A cysteine at the end of a helix marks the binding site on this target, a catechol 2,3-dioxygenase-like enzyme of the lactoylglutathione lyase family. Beside it lies a helical surface rich in alanine, fringed by arginines.

Target sequence: MADDAPPRMRATSVSIGTPRPRQAAAFYAALLGWRVTADDGPGPGEPPEAGWAQVAPPRGETGLTINLEHERHFVAPVWPARPGEPLASQHLDVQVDGDLDAAVAHALACGARLADPQPQGDVRVMLDPDGHPFCLFV

Starting 80-residue minibinder: SRVQALARRRVEENGFEVNLIPQPDPDDEDGGEETFVLVFSPSGDLLGYAIGHSDYEDYSDAEVRAIVDEAIADARALQQ

Structure prediction before any mutation:
């Protein structure tokens, strides 16, 4: 008899918890040159910062979408990690074609911050507006 | 430019800071541009945004203020 095959599965998105989903989506869309594909404001009785948003690659390009999900109890991660502090257990790696310093300047203009310390010359660790670390690399 | 100066003045007179980020419009098959209007608190928190699409530099002063005011309204809502 035929072997049982596992179901086919695809990762389609990564989700990032944020105190301000719509602002976070604007940051990633501006940073990456991506599309804001959803921009939902707060529901009835929710605070003004609540909502849900999504960014996706330009048409015809593949990649995981990024979901921005409101986290009412958000606490900014601490990077580098320290015992007992909120952990940044996952991050985006963003490959830069060409000038890493120009990419840093662009990220700063979008609302990122440069993290401290910086581990290597071919990587820049950045913080998004909510304090999530991400890496620009060549 | 006129649009950048107007946007900056409008945002600053309301107590915020602004960056304008032009880039290709990823939804425009003909290669049009868009501009993100990103509104920050004085401490650098991103509080509001609006998007000006193709030909933003052709907008009247009133149209520029209307788009910028969308981002300002979002920023004010988060400060209350």
């Amino acid at each position: 008899m035929a072997d049982d095959a596992p179901p086919r599965m695809r990762a389609t998105s990564v989700s990032i918890g944020t105190p301000r989903p719509r602002q976070a989506a604007a940051f990633y869309a501006a940073l990456l040159g991506w599309r804001v594909t959803a921009d939902d404001g707060p529901g009835p009785g929710e605070p003004p910062e609540a909502g849900w948003a999504q960014v996706a690659p330009p048409r015809g390009e593949t990649g995981l979408t990024i979901n921005l999900e409101h986290e009412r109890h958000f606490v900014a991660p601490v990077w580098p990690a320290r015992p007992g502090e909120p952990l940044a257990s996952q991050h985006l790696d963003v490959q830069v074609d060409g000038d890493l310093d120009a990419a840093v300047a662009h990220a700063l203009a979008c609302g990122a911050r440069l993290a401290d310390p910086q581990p290597q010359g071919d990587v820049r660790v950045m913080l998004d507006p909510d304090g999530h670390p991400f890496c620009l690399f060549v | 430019s006129r649009v950048q100066a107007l946007a900056r003045r409008r945002v600053e007179e309301n107590g915020f800071e602004v960056n304008l980020i032009p880039q290709p419009d990823p939804d425009d098959e003909d290669g049009g541009e868009e501009t993100f209007v990103l509104v920050f608190s004085p401490s650098g928190d991103l509080l509001g945004y609006a998007i000006g699409h193709s030909d933003y530099e052709d907008y009247s002063d009133a149209e520029v203020r209307a788009i910028v005011d969308e981002a300002i309204a979002d920023a004010r809502a988060l400060q209350q």

All structures and outcomes here are computed, and none has been confirmed by experiment.

At the start, binder strand residues I21, F36, L38 and F40 cover target A29, A30, A109 and the cysteine, C110. Binder D27 and D74 form salt bridges with target arginines. Every substitution is made in the binder, and each design is compared with the template, the best design so far.

## Design 1: T35->V

Binder T35, on strand 2, has no steady target contact. With valine there, the design is predicted to bind more tightly and becomes the template. V35 makes no steady contact either, and binder D27 loses a backbone hydrogen bond to target R59. The contacts do not explain the gain, though valine may stabilize the strand.

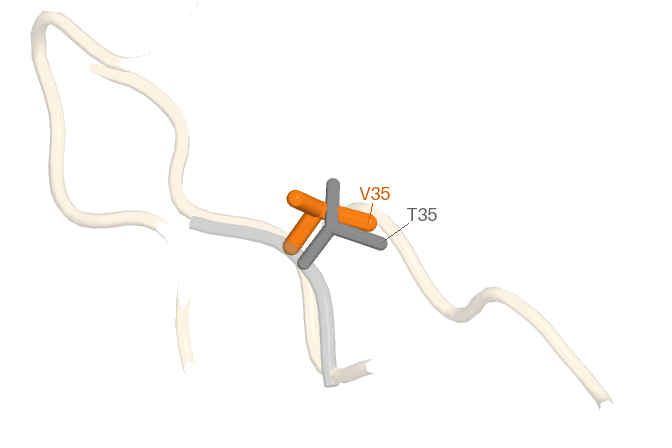
T35->V, with no target residue near enough to draw; close-ups show old side chains in gray, new ones in orange and target residues in blue. Here and below, any dashes link polar atoms that lie close in one sampled model; the text counts only contacts that most of the models share.

## Design 2: P26->E, L46->Y

Both are loop positions: binder P26 rests against target W34, R35 and P58, and L46 against target Q23 and F27. Predicted binding is far weaker. E26 forms a salt bridge with target R35, while Y46 hydrogen-bonds to target Q23 and trades F27 for P129. Binder Y49 and D74 lose their bonds to target D39 and R22, losses that may outweigh the new contacts.

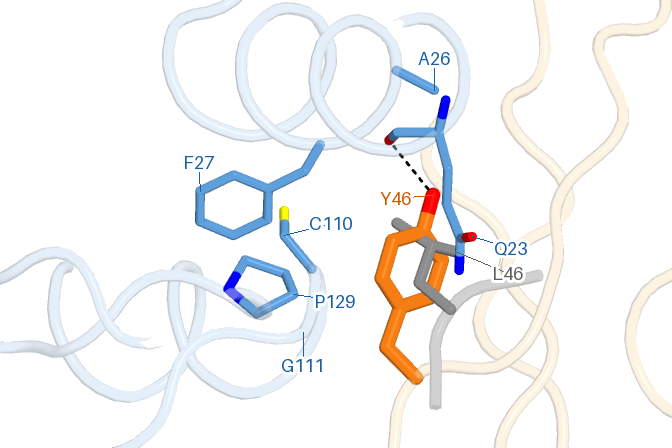
L46->Y with target Q23, F27 and P129.

## Design 3: L47->Y

Binder L47, on strand 3, hydrogen-bonds through its backbone to target Q23. The tyrosine design is predicted to bind much more weakly. Y47 only grazes that glutamine, and the bond from binder Y49 to target D39 also goes. The bulky ring probably disturbs the strand's seating, which new salt bridges from binder D25 and E34 to target R35 do not offset.

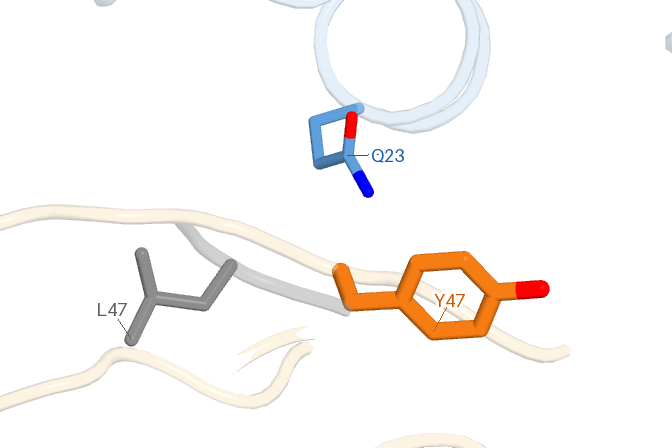
L47->Y beside target Q23.

## Design 4: R10->L, H53->E

Neither binder R10, in helix 1, nor H53, in a loop, touches the target steadily. The pair is predicted to bind more weakly. The new residues also stay clear, while binder D25 and E34 gain salt bridges to target R35 and D27 stops packing against it. These shifts offer no clear explanation.

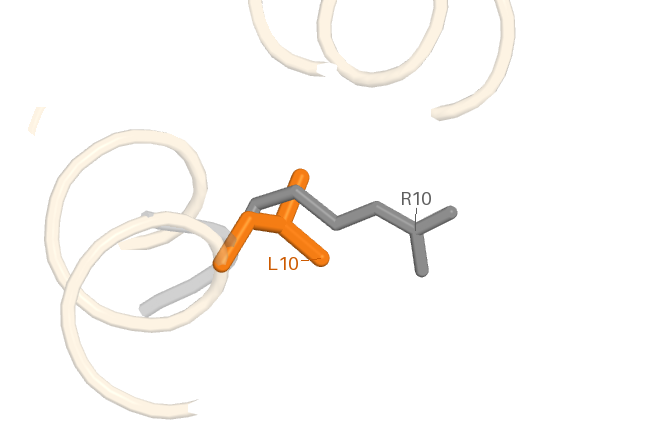
R10->L, with no target residue close enough to draw.

## Design 5: P26->S, E34->M, I51->L, G52->L

Binder P26 lies against target W34, R35 and P58, and I51 on strand 3 brushes target V36. Strand residues E34 and G52 have no steady contact. This design is predicted to bind more tightly, so all four enter the template.

S26 keeps only target P58, M34 meets target G33 and R35, L51 reaches R35, and L52 remains out of contact. Binder Q23 gains hydrogen bonds to target H106 and the L31 backbone, while binder D27 releases R35. The added packing and bonds may help, but no single substitution can be credited.

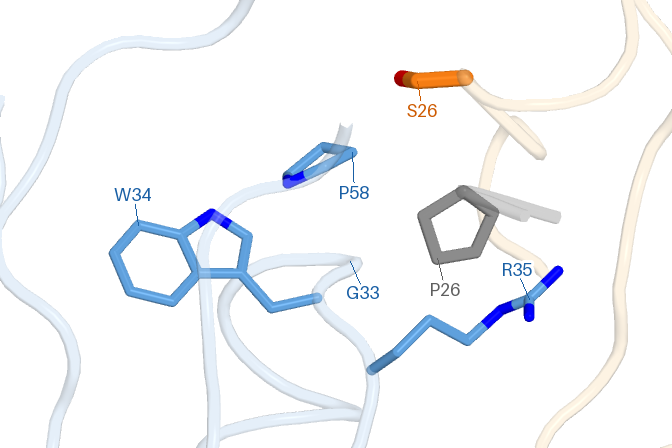
P26->S with target G33, W34, R35 and P58.

## Design 6: F36->Y, L46->S, L47->Q, L78->E

Binder F36 covers target A29 and A30, L46 touches target F27, and L47 has its backbone bond to target Q23. L78, in helix 2, meets target Q23, P48 and E49. Much weaker binding is predicted, and the complex cannot be placed reliably. All four substitutions add polarity, plausibly at the cost of hydrophobic packing, and E78 might repel target E49.

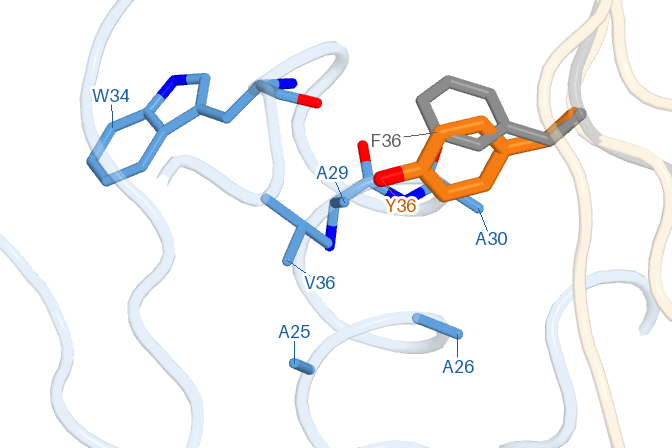
F36->Y laid onto the template's pose, near target A26, A29 and A30.

## Design 7: I21->Q

On strand 1, binder I21 sits against target A109 and C110. Glutamine here is predicted to bind far more weakly. Q21 only skims these residues, and binder N19 and Q23 lose hydrogen bonds to the target backbone. A polar amide seems a poor replacement for a branched hydrocarbon on this nonpolar patch.

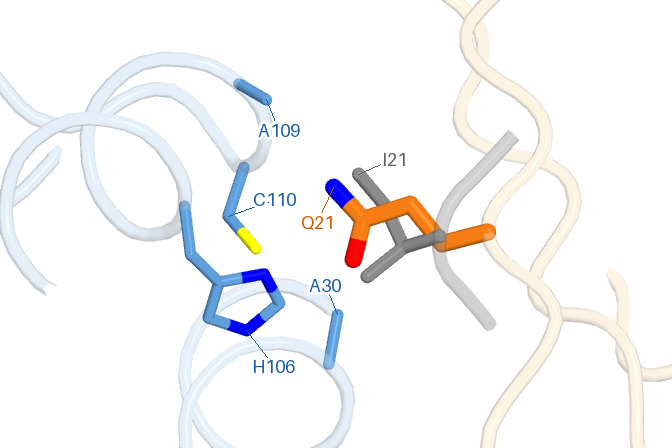
I21->Q with target A30, H106, A109 and C110.

## Design 8: L38->N, L47->M, Y49->R, D74->N

Binder L38 contacts target A30 and C110, L47 bonds to target Q23, and Y49 lies against target A26 and V36. D74, in helix 2, lightly touches target R22. The design is predicted to bind much more weakly, with no dependable binding geometry. Putting an amide and a charge against nonpolar surface is a likely cause, though the four effects cannot be separated.

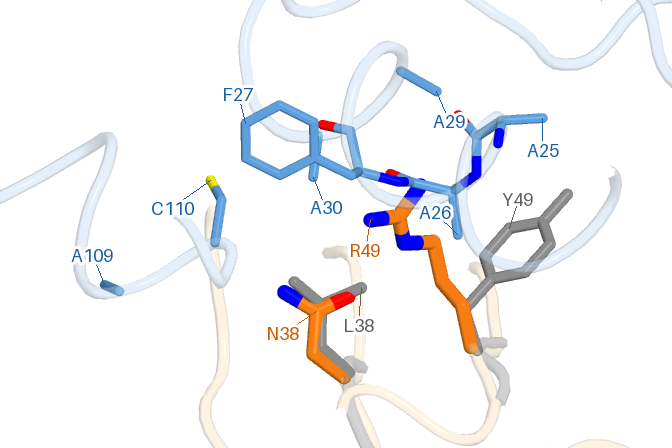
Y49->R and L38->N laid onto the template's pose, near target A26, A30 and C110.

## Design 9: L38->Y, L46->I

Binder L38 spans target A30 and C110, and L46 leans on target F27. Predicted binding is again far weaker, and the binder's placement is uncertain. Tyrosine may be too large and polar for the space at 38, or isoleucine's branching may distort the loop.

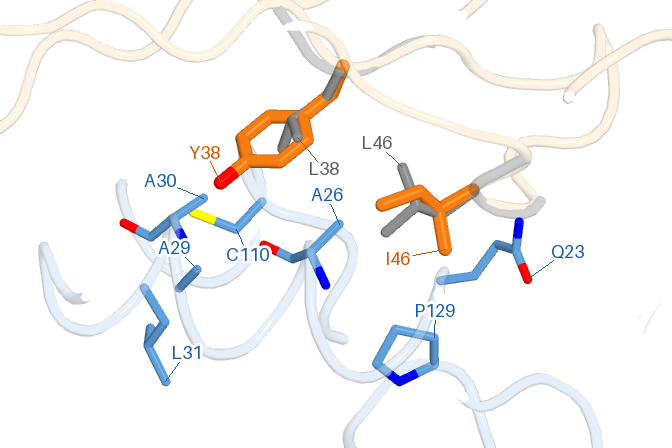
L38->Y and L46->I laid onto the template's pose, near target A30, C110 and P129.

## Design 10: N19->F

Binder N19, on strand 1, hydrogen-bonds to the backbone of target A109. With phenylalanine, the design is predicted to bind much more weakly. F19 lies across target A109, C110 and G111, but the pose shifts and binder I21 loses A109. The ring cannot replace the hydrogen bond, which probably helps hold the strand in position.

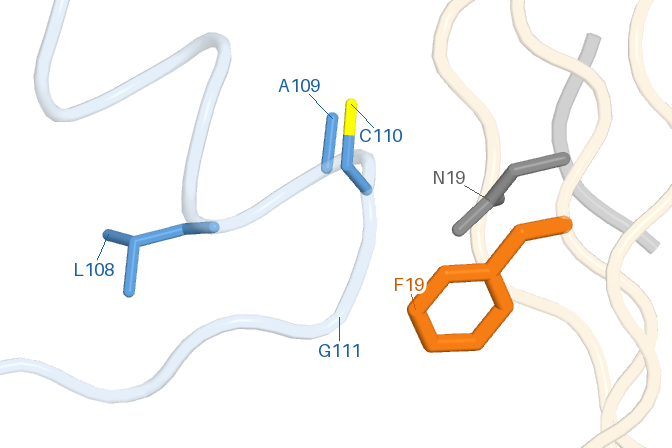
N19->F with target A109, C110 and G111.

## Design 11: L47->I, L51->I

Binder L47 makes its backbone bond to target Q23, and L51 touches target R35. Predicted binding is about unchanged, so the template stays. I47 preserves the bond that tyrosine lost, suggesting that a compact aliphatic residue fits here. I51 only brushes target V36. Binder S26 and D27 gain bonds to target R59, perhaps balancing those lost by binder Q23 and D25.

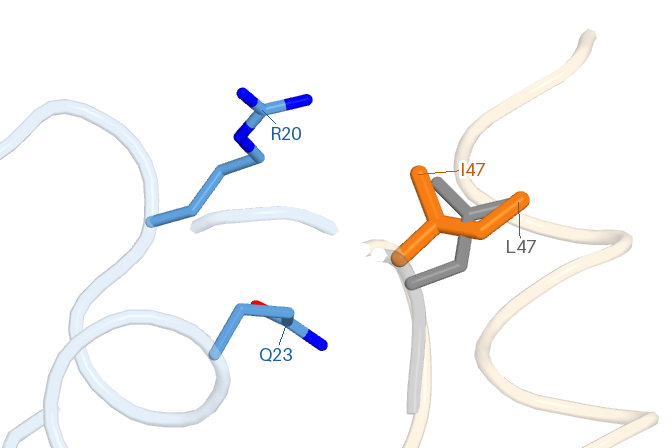
L47->I with target R20 and Q23.

## Design 12: M34->L, D45->E, G48->A, L78->M

Binder M34 contacts target G33 and R35, and L78 contacts target Q23, P48 and E49. Loop residue D45 grazes target R20, as strand residue G48 does target Q23. The design is predicted to bind about as tightly as the template, which is retained.

E45 forms a salt bridge with target R20, and A48 changes little. L34 loses steady contact, M78 keeps only target E49, and binder Q23 loses its bonds to target L31 and H106. Gains and losses may cancel.

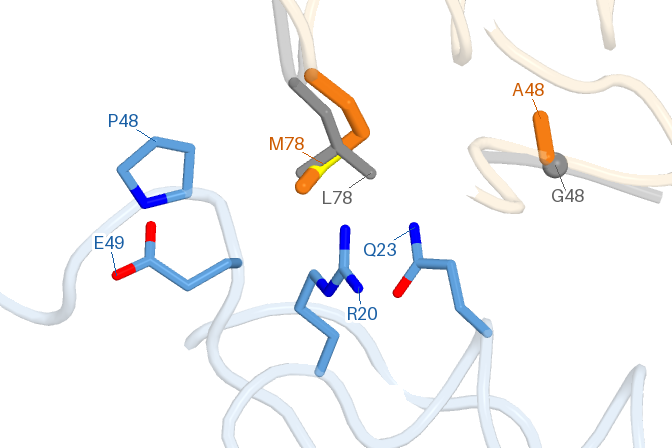
L78->M and G48->A with target R20, Q23, P48 and E49.

## Design 13: D45->E, L51->I

Binder D45 only just reaches target R20, while L51 rests against target R35. Tighter binding is predicted, and this becomes the template.

Glutamate, one carbon longer than aspartate, forms a salt bridge with target R20. I51 leaves target R35, and binder S26 and D27 engage target R59, as in design 11. That design lacks E45 and shows no gain, which points toward the salt bridge. It also differs at 47, however, so neither substitution is isolated.

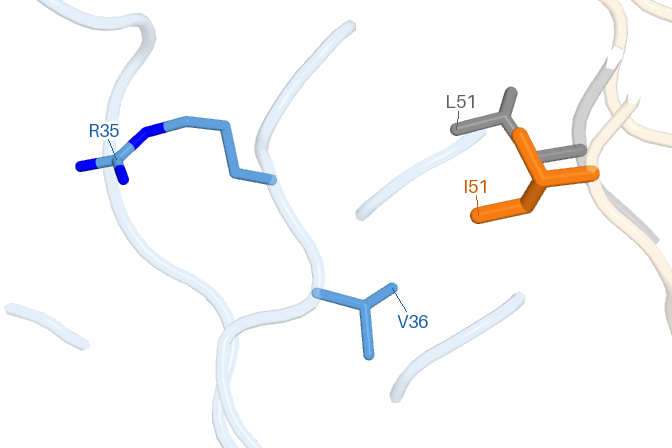
L51->I with target R35 and V36.

## Design 14: N19->R, Q23->Y, L46->F, G48->A

Binder N19 bonds to the backbone of target A109, and binder Q23 to that of target A30 while touching G33. L46 meets target Q23 and F27, and G48 grazes the same glutamine. This combination is predicted to bind far more weakly.

Y23 makes extensive contacts, including hydrogen bonds to target H106 and the nearby backbone. But R19 loses its bond, F46 leaves target F27, and A48 has no steady contact. Binder I21 and F40 also lose target A30 and C110, respectively. The larger side chains may loosen the central packing.

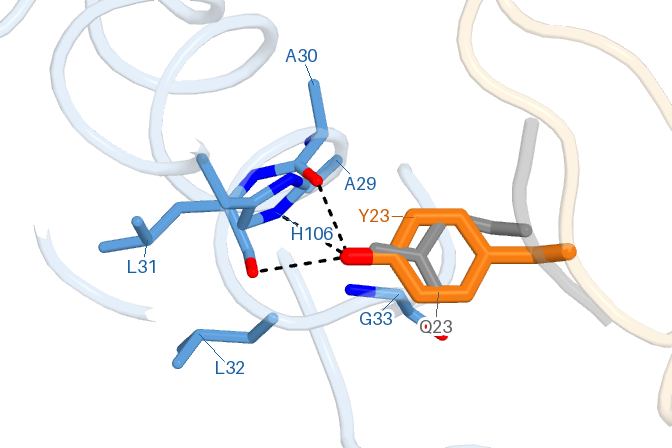
Q23->Y with target A30, L31, L32, G33 and H106.

## Design 15: D27->E, F40->L

Binder D27 forms a salt bridge with target R59, and F40 covers target C110 and G111. The design is predicted to bind more weakly. E27 lies against target R35 without a salt bridge, and L40 has no steady contact, perhaps lacking the ring's reach. Either loss could be responsible.

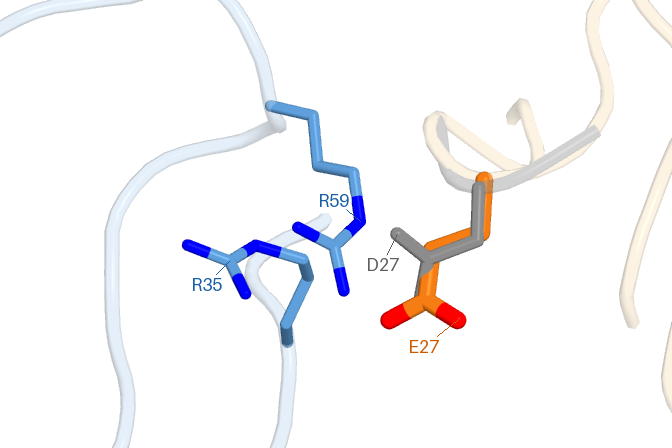
D27->E with target R35 and R59.

## Design 16: F36->L

Binder F36 lies over target A29 and A30. With leucine, predicted binding is weaker. L36 still touches both alanines, but binder Q23 and L38 lose their contacts with target A30. The broad ring probably fills this shallow surface better and supports its neighbors.

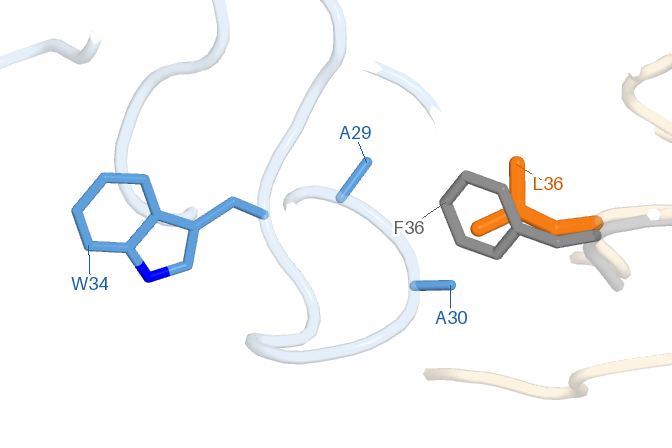
F36->L with target A29, A30 and W34.

## Design 17: Y49->R, A77->T

Binder Y49 touches target A26 and hydrogen-bonds to target D39, while A77, in helix 2, brushes target P48. The design is predicted to bind much more weakly, and no reliable pose emerges. Design 8 shares Y49->R and this outcome. Arginine may lose the ring's packing and bring positive charge near target R22, though it is never tested alone.

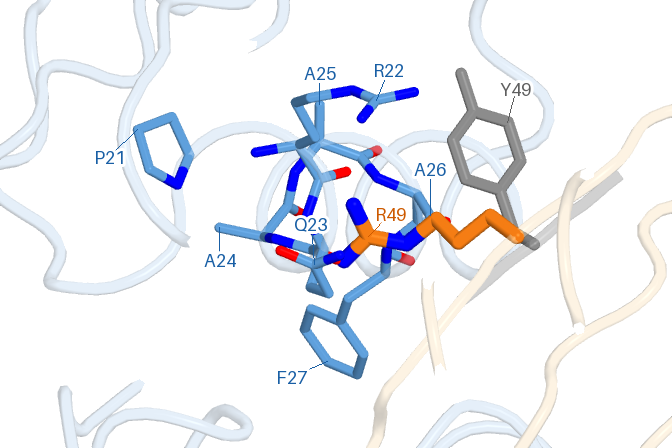
Y49->R laid onto the template's pose, near target R22, Q23 and A26.

## What this target wants

Design 13 is the best overall, with a confidently modelled interface, and is predicted to bind far more tightly than the start. It carries P26->S, E34->M, T35->V, D45->E and G52->L, with position 51 back at isoleucine.

Its sequence: SRVQALARRRVEENGFEVNLIPQPDSDDEDGGEMVFVLVFSPSGELLGYAILHSDYEDYSDAEVRAIVDEAIADARALQQ

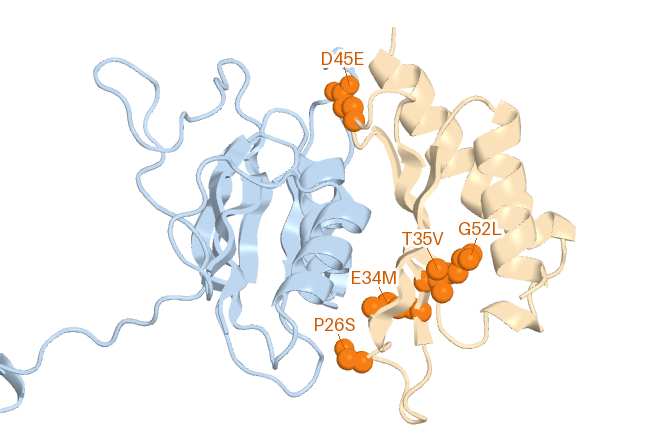
The whole final complex, with the target in pale blue, the binder in pale orange and side chains that differ from the start as orange spheres.

The predictions favor a hydrophobic center of binder I21, F36, L38 and F40 over target A29, A30, A109 and C110. Single substitutions support isoleucine over glutamine at 21 and the aromatic ring at 36. They also favor asparagine at 19, bonded to the target A109 backbone, and leucine over tyrosine at 47, preserving the bond to target Q23. Evidence for keeping binder L38, F40, L46 and Y49 comes only from combined substitutions.

At the rim, the favored design pairs binder D27, E45 and D74 with target R59, R20 and R22. Binder Q23 and S26 hydrogen-bond to the target backbone, Y49 bonds to target D39, and L78 adds packing near target P48.

The predictions argue against polar side chains in the center, bulky replacements at 19 and 47, and probably arginine at 49. They give little reason to add contacts at the edge when doing so disturbs the central packing.